Interviewer: The target is the phage tail terminator protein from Brevundimonas: MSDLFTAIADRLAPLVSAAASVRAATSAAEVETEVLGPVPVVLVVPSGERWVEPREAGFQVSVAGRLGFSCVVAMTLPGGAPEWSAVRDQIRAALLGWTPDAPDAAGPVYAAGGRLLAYSAGDGGRWVHAFDFNLPAQATYGIQ

The starting minibinder is: SEERLEKILEFLEFSAEDMGAEEEFEEVKARAEPKGRKKMIRALAKFLMKESGSPYKDPFFDD

This is the structural model for those sequences.
Amino acid sequence: MSDLFTAIADRLAPLVSAAASVRAATSAAEVETEVLGPVPVVLVVPSGERWVEPREAGFQVSVAGRLGFSCVVAMTLPGGAPEWSAVRDQIRAALLGWTPDAPDAAGPVYAAGGRLLAYSAGDGGRWVHAFDFNLPAQATYGIQ
Amino acid sequence: SEERLEKILEFLEFSAEDMGAEEEFEEVKARAEPKGRKKMIRALAKFLMKESGSPYKDPFFDD
């Protein structure tokens, strides 16, 4: 069992043939550095957790929630760059309906929308767009 | 060039669809279209970045 974001990156890497690289990025500084690398680049980025009211049963506390992540994609426009819809379709085909084998993952990945993050000059310019996702989560802890 | 502007517009249309902002995108497009195609595209990119919570004010600041 790998950590969630490594599991997602490992799932995507062989399935997103349009990308030059796919990797997890867990800090803002790492994301800023990696979006300047060879394009198209796909970064798996944590985007938050939401946990609902805990429930006690016996000597355990259970919480359910959702784990959020984004596939942050940087690409150049035109002159041979892959189309954005092809990258999104490959990401969606790899992730939607798939349950990661990772801690606290309790169900399949769902799409949660998109965001246009940035335009960055250099090497013909690059656009940065995030494809947002989440999945059900469950955690159980002993009462101490 | 005109071809580059067309490709940017196609990307912005994709982005609006992906964000679920197609109706608002078309409203901005119609309002900005008489000002010229380059200004329209800039307005659309600015709108989408603002809706996304992007920290950048002007998507063309480095061009």
């Amino acid at each position: 069992m790998s950590d969630l974001f490594t599991a997602i990156a490992d799932r995507l890497a062989p399935l997103v043939s349009a990308a030059a690289s796919v990797r997890a990025a867990t800090s803002a500084a790492e994301v800023e550095t990696e979006v300047l690398g060879p394009v198209p680049v796909v970064l798996v980025v944590p985007s938050g957790e939401r946990w609902v009211e805990p429930r006690e049963a016996g000597f355990q506390v259970s919480v359910a929630g959702r784990l959020g992540f984004s596939c942050v994609v940087a690409m150049t426009l035109p002159g041979g760059a892959p189309e954005w819809s092809a990258v999104r379709d490959q990401i969606r085909a790899a992730l939607l309906g798939w349950t990661p084998d990772a801690p606290d993952a309790a169900g399949p990945v769902y799409a949660a929308g998109g965001r246009l993050l940035a335009y960055s000059a250099g090497d013909g310019g690059r656009w940065v767009h995030a494809f947002d996702f989440n999945l059900p989560a469950q955690a159980t802890y002993g009462i101490q | 060039s005109e071809e580059r502007l067309e490709k940017i517009l196609e990307f912005l249309e994709f982005s609006a669809e992906d964000m679920g902002a197609e109706e608002e995108f078309e409203e901005v497009k119609a309002r900005a279209e008489p000002k010229g195609r380059k200004k329209m595209i800039r307005a659309l990119a600015k709108f989408l970045m603002k809706e996304s919570g992007s920290p950048y004010k002007d998507p063309f600041f480095d061009d």

Designer: All structures and binding outcomes here are predictions from modeled complexes, not measurements.

Interviewer: With the starting binder as the template, does the P59V variant bind more tightly or more loosely?

Designer: Neither; it is predicted to bind about as well. Pro59, in a binder loop, rests against target Trp127. Valine loses that contact, but binder Phe14 and Phe60 pick up target Ala81 and Tyr119, perhaps compensating. The template stays, changing only when a variant improves on it.

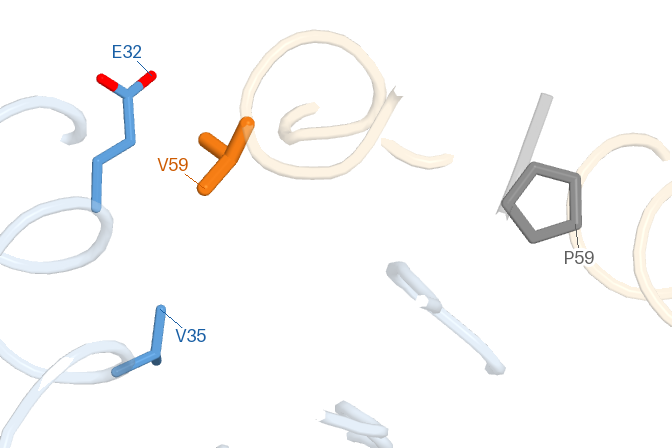
P59V near target Glu32 and Val35, with the old binder laid onto the new pose, the old side chain gray, the new orange and target residues blue. Here and below, any dashes link polar atoms that lie close in one sampled model; the text counts only contacts that most of the models share.

Interviewer: What do L12F, D18E and P59V do to the strength of the complex?

Designer: They weaken it in the model. In the binder's first helix, Phe12 reaches target Tyr119, but position 18 trades its salt bridges to target Arg88 and Arg92, and its hold on His129 and Phe131, for contact with Gly114. No single mutation can be blamed.

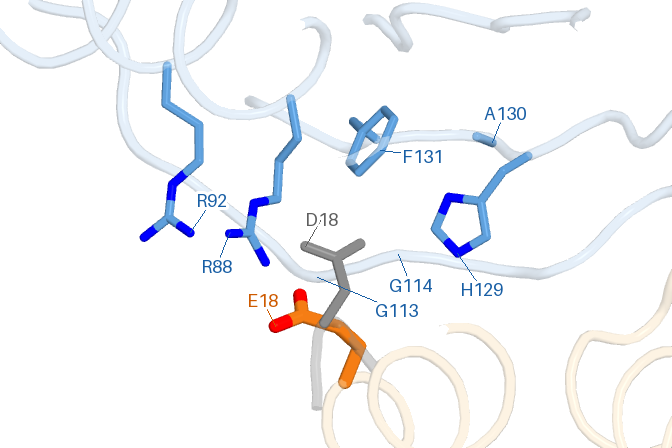
D18E with target Arg88, Arg92, Gly114 and His129.

Interviewer: With F14N, E17M and S54N, is binding tightened or loosened?

Designer: Greatly loosened, by the look of the prediction. The template's Phe14 nestles among target Trp84, Ser85, Arg88 and Phe131, its Glu17 pairs with Arg88, and its Ser54 hydrogen-bonds to target Leu117. The variant has no reliable placement, so its contacts are unknown.

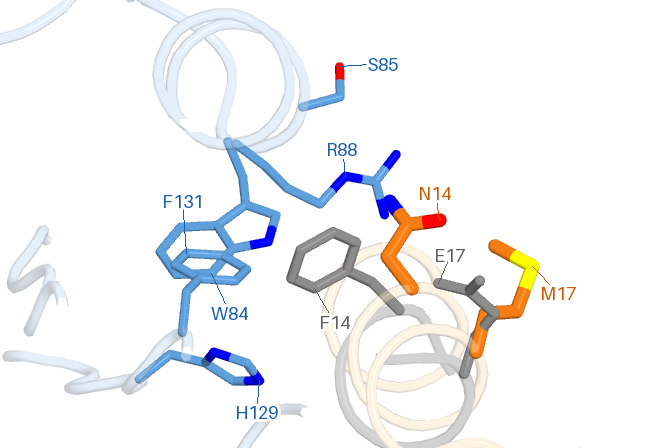
F14N and E17M with target Trp84, Arg88 and Phe131.

Interviewer: Do L12Y, F14D and M49V raise, lower or preserve binding?

Designer: They lower predicted binding sharply, leaving the pose uncertain. Aspartate puts a charge where the binder's ring meets target aromatics, and valine shortens third-helix Met49, which lies along target Leu116, Leu117 and Ala118. Either could hurt, as could the bulkier Tyr12.

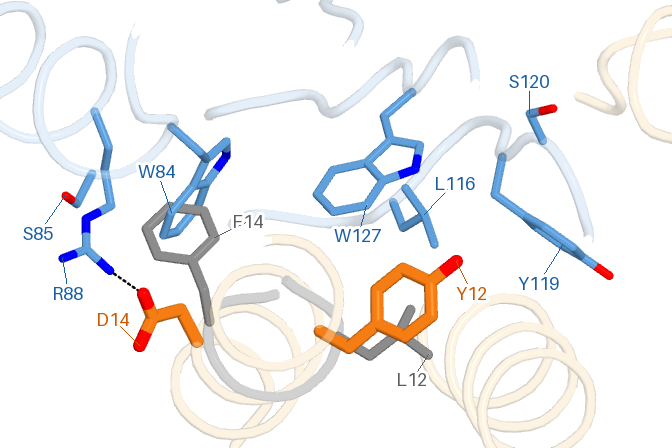
F14D and L12Y with target Trp84, Arg88, Tyr119 and Trp127.

Interviewer: Would the M19K variant bind better or worse than the template?

Designer: Worse, the model suggests. Binder Met19, in the first helix, lies against target Gly114 and Arg115. No dependable pose emerges for lysine, but its positive charge may be unwelcome beside that arginine.

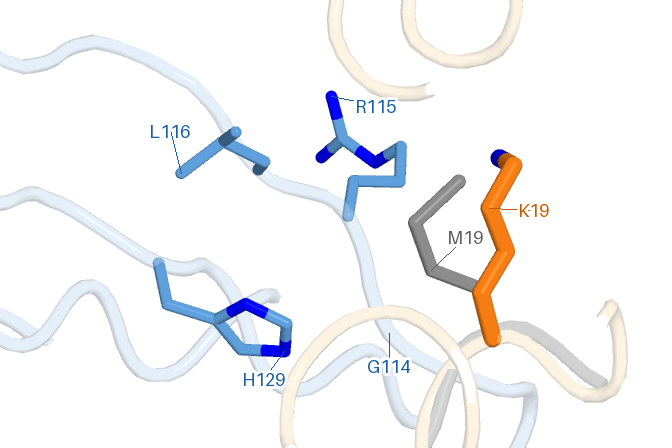
M19K with target Gly114, Arg115 and Leu116.

Interviewer: Does the variant with R4E, F14E and M49R bind more tightly or more loosely?

Designer: More loosely, as modeled, with no clear docking. Binder Arg4 only grazes target Gly124, whereas the other two mutations put charges in place of hydrophobic interface residues. That seems the likelier cause, though their effects aren't separated.

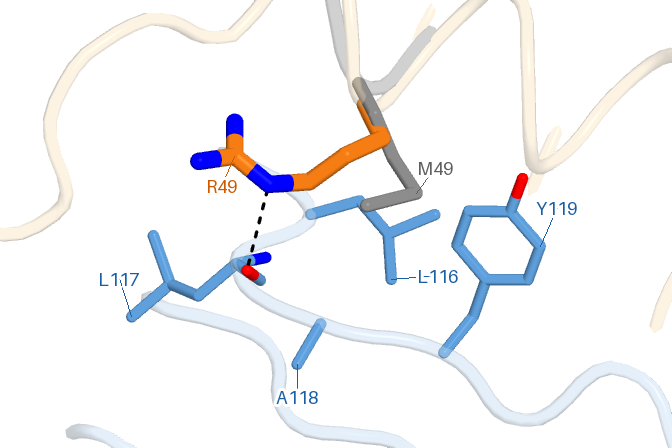
M49R with target Leu116, Leu117, Ala118 and Tyr119.

Interviewer: What does F14I alone do to the strength of the complex?

Designer: It weakens the predicted complex severely, and the binder's position becomes unclear. Isoleucine is still hydrophobic, so the site between target Trp84 and Phe131 apparently needs more than that, probably the reach and flat face of a phenyl ring.

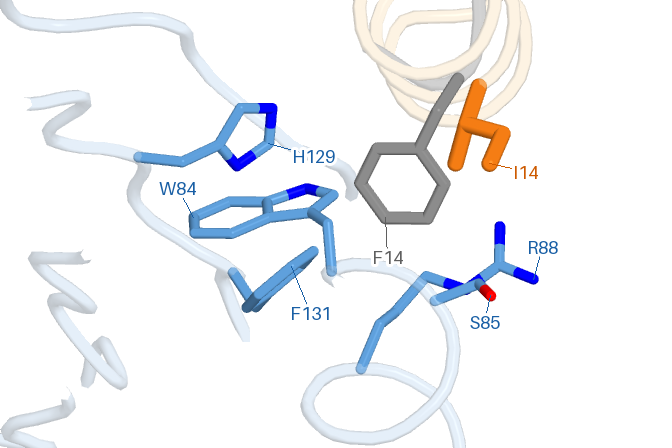
F14I with target Trp84, Ser85, Arg88 and Phe131.

Interviewer: With F14T, is binding tightened or loosened?

Designer: Loosened in the prediction, though less than with isoleucine. Threonine is presumably too small to replace the ring against target Trp84 and Phe131. Neither variant docks convincingly, so contacts can't explain the difference between them.

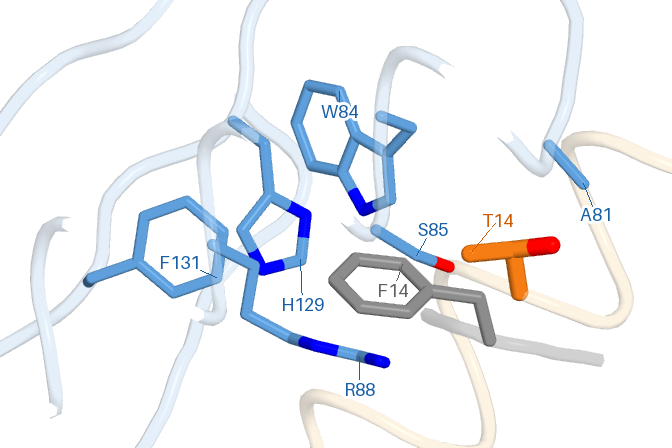
F14T with target Ala81, Trp84, Arg88 and Phe131.

Interviewer: Do R4E, E17P and P59E raise, lower or preserve binding?

Designer: They lower computed binding greatly, with no trustworthy pose. The side chains that meet target Arg88 and Trp127 from binder positions 17 and 59 are replaced. Proline, lacking a backbone hydrogen-bond donor, may also disrupt the first helix.

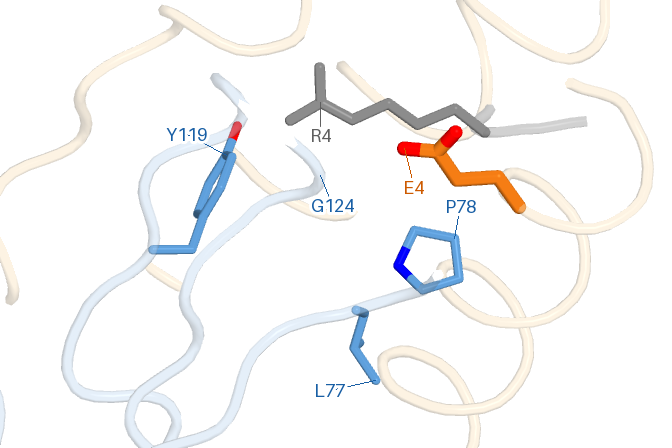
R4E with target Leu77, Pro78 and Gly124.

Interviewer: Would S54G bind better or worse than the template?

Designer: Worse, by prediction. Ser54, in a binder loop, touches target Leu117 and hydrogen-bonds to its backbone. Glycine keeps no lasting contact, and although binder Met19 gains target Leu116, that apparently doesn't repay the missing hydroxyl or a floppier loop.

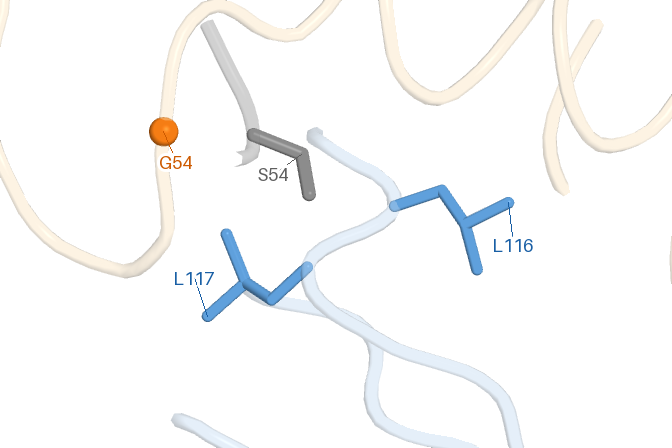
S54G with target Leu116 and Leu117.

Interviewer: Does D18E on its own bind more tightly or more loosely?

Designer: Neither; expected binding is about the same. Binder Glu18 keeps the salt bridge to target Arg88 and the packing against His129 and Phe131. It loses the bonds to Arg92 and His129 but adds a backbone hydrogen bond with Gly114. Since P59V is also neutral alone, their earlier setback with L12F probably reflects that mutation or the combination.

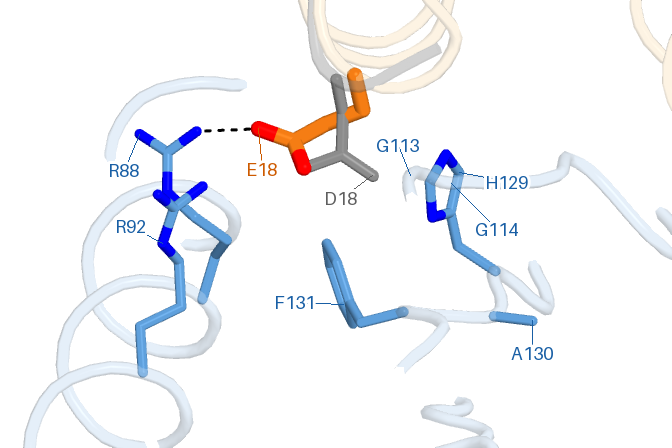
D18E with target Arg88, Gly114, His129 and Phe131.

Interviewer: What does S52I do to the strength of the complex?

Designer: It weakens the modeled complex greatly. Ser52, in the binder's third helix, sits against target Arg115 and Leu116 and hydrogen-bonds to the latter's backbone. Isoleucine's side chain can't make that bond and may crowd the strand, though no firm pose confirms this.

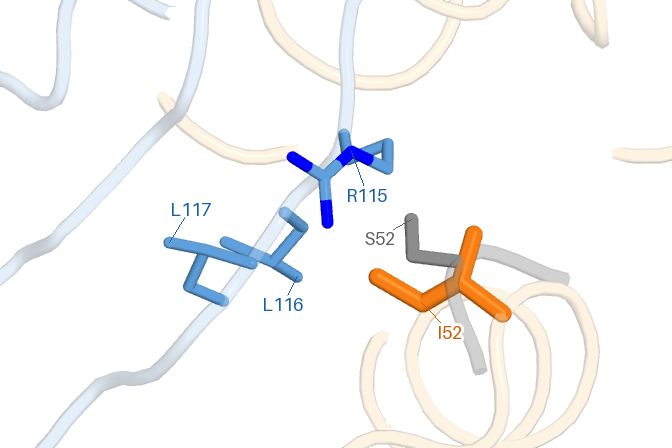
S52I with target Arg115, Leu116 and Leu117.

Interviewer: With E17L, is binding tightened or loosened?

Designer: Loosened, by the look of the model. The salt bridge to target Arg88 disappears, and leucine finds no stable partner. Binder Tyr56 gains contacts with target Glu32 and Leu117, but the charge pair seems to be worth more.

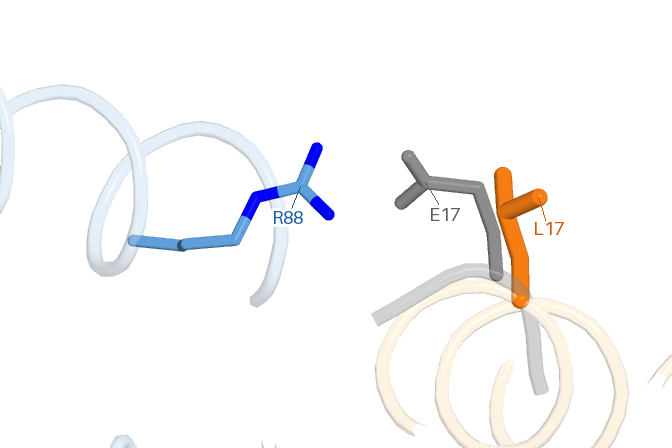
E17L with target Arg88.

Interviewer: Do F14T, S52Q and F60Y raise, lower or preserve binding?

Designer: They lower predicted binding steeply, and the docking is unresolved. F14T already hurts alone, and glutamine may be too long to copy serine's bond to target Leu116. Binder Phe60 merely brushes target Tyr119, and its mutation can't be judged in this company.

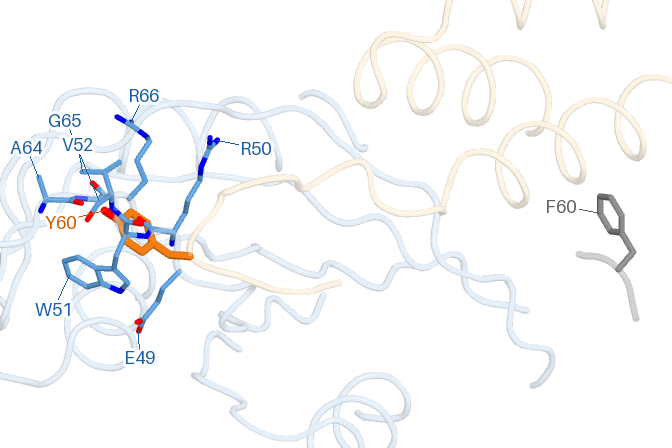
F60Y, with the variant laid onto the earlier design's pose, near target Arg50, Trp51 and Arg66.

Interviewer: Would D18T bind better or worse than the template?

Designer: Far better, the prediction says, and it becomes the template. Binder Thr18 gives up both salt bridges, instead hydrogen-bonding to target Arg88 and fitting against Arg88, His129 and Phe131. Binder Leu48 loses touch with target Leu116. A compact side chain with a hydroxyl and a methyl may suit this partly aromatic spot better than aspartate or glutamate, whose charges are costly to bury.

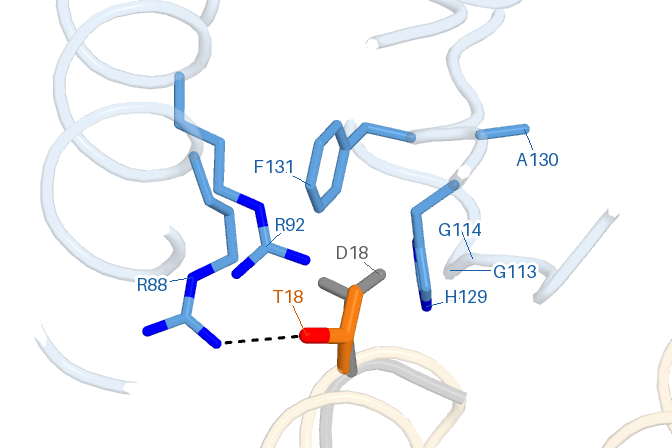
D18T with target Arg88, Arg92, His129 and Phe131.

Interviewer: Does adding E10S make it bind more tightly or more loosely?

Designer: More tightly, as computed, so E10S joins D18T in the template. Glu10, in the binder's first helix, only skims target Ala81 and Pro82. Serine hydrogen-bonds to the backbone of Ala81, suggesting that a short donor suits this target loop.

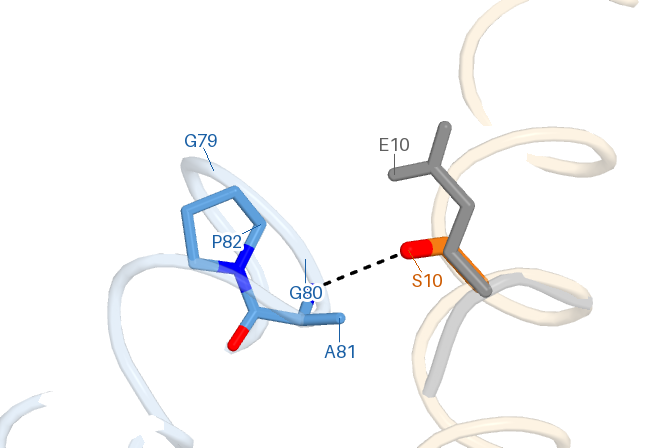
E10S with target Gly80, Ala81 and Pro82.

Interviewer: What do P34K, A45L and F60Y do to the strength of the complex?

Designer: They strengthen it in the model, and all three enter the template. In the binder's third helix, Ala45 hardly reaches target Tyr119, while leucine meets both Tyr119 and Trp127. Binder Tyr60 gains a backbone-to-backbone hydrogen bond with target Gly122, and position 34, in the second helix, has no lasting contact either way. Binder Arg4 also bonds to the backbones of target Leu77 and Ala121, and binder Leu12 settles against Trp127. Fuller hydrophobic packing is a plausible reason, but no mutation is isolated.

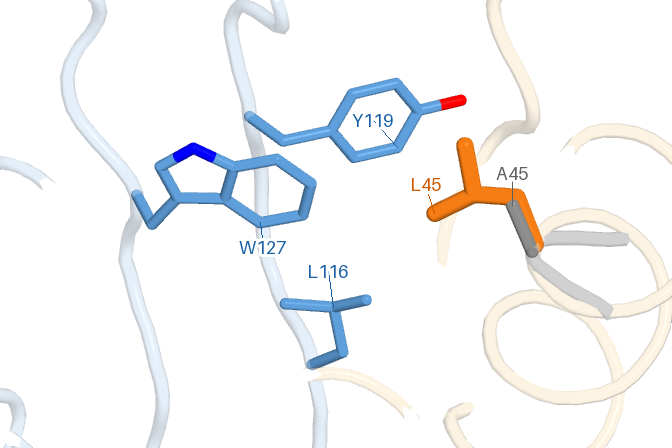
A45L with target Leu116, Tyr119 and Trp127.

Interviewer: With L12F, F14Y and L45R, is binding tightened or loosened?

Designer: Drastically loosened in the prediction, with no credible pose, so the template stands. Both replaced leucines touch target Trp127. Arginine would bring a charge to that patch, phenylalanine extra bulk, and tyrosine a hydroxyl near target Trp84 and Phe131. Any of these could be responsible.

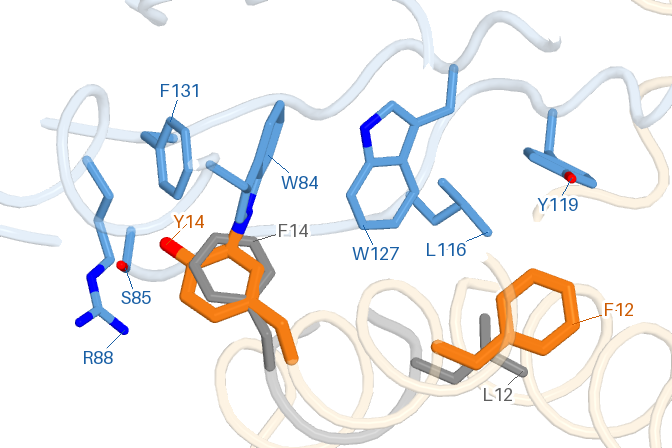
F14Y and L12F with target Trp84, Tyr119, Trp127 and Phe131.

Interviewer: Which design is best overall?

Designer: The one carrying E10S, D18T, P34K, A45L and F60Y, which has a confidently modeled interface and is predicted to bind far better than the start: SEERLEKILSFLEFSAETMGAEEEFEEVKARAEKKGRKKMIRALLKFLMKESGSPYKDPYFDD

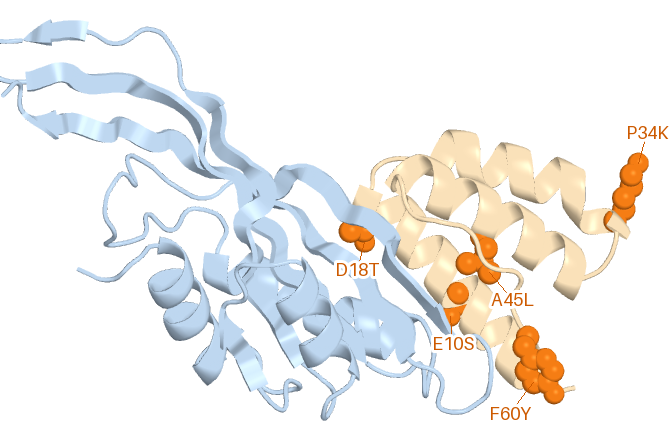
The whole final complex, with the target pale blue, the binder pale orange and side chains that differ from the start as orange spheres.

Interviewer: What does this target want from a binder?

Designer: The predictions favor a first helix that lays hydrophobic side chains on the target's aromatics: Phe14 against Trp84 and Phe131, and Ile8, Phe11 and Leu12 around Trp127. They favor glutamate at binder position 17 to pair with target Arg88, but neutral threonine at 18, and methionine over lysine at 19. In the third helix, Leu45, Leu48 and Met49 cover target Leu116 and Tyr119, though their separate contributions are untested. Serines at binder positions 10, 52 and 54 supply short hydrogen-bond donors for the target's backbone.

The models argue against replacing Phe14, even with hydrophobic isoleucine, removing the charge at 17, enlarging Ser52 or trimming Ser54 to glycine. Arginine at 45 or 49 and proline within the first helix also look unfavorable, although that evidence comes only from combined mutations.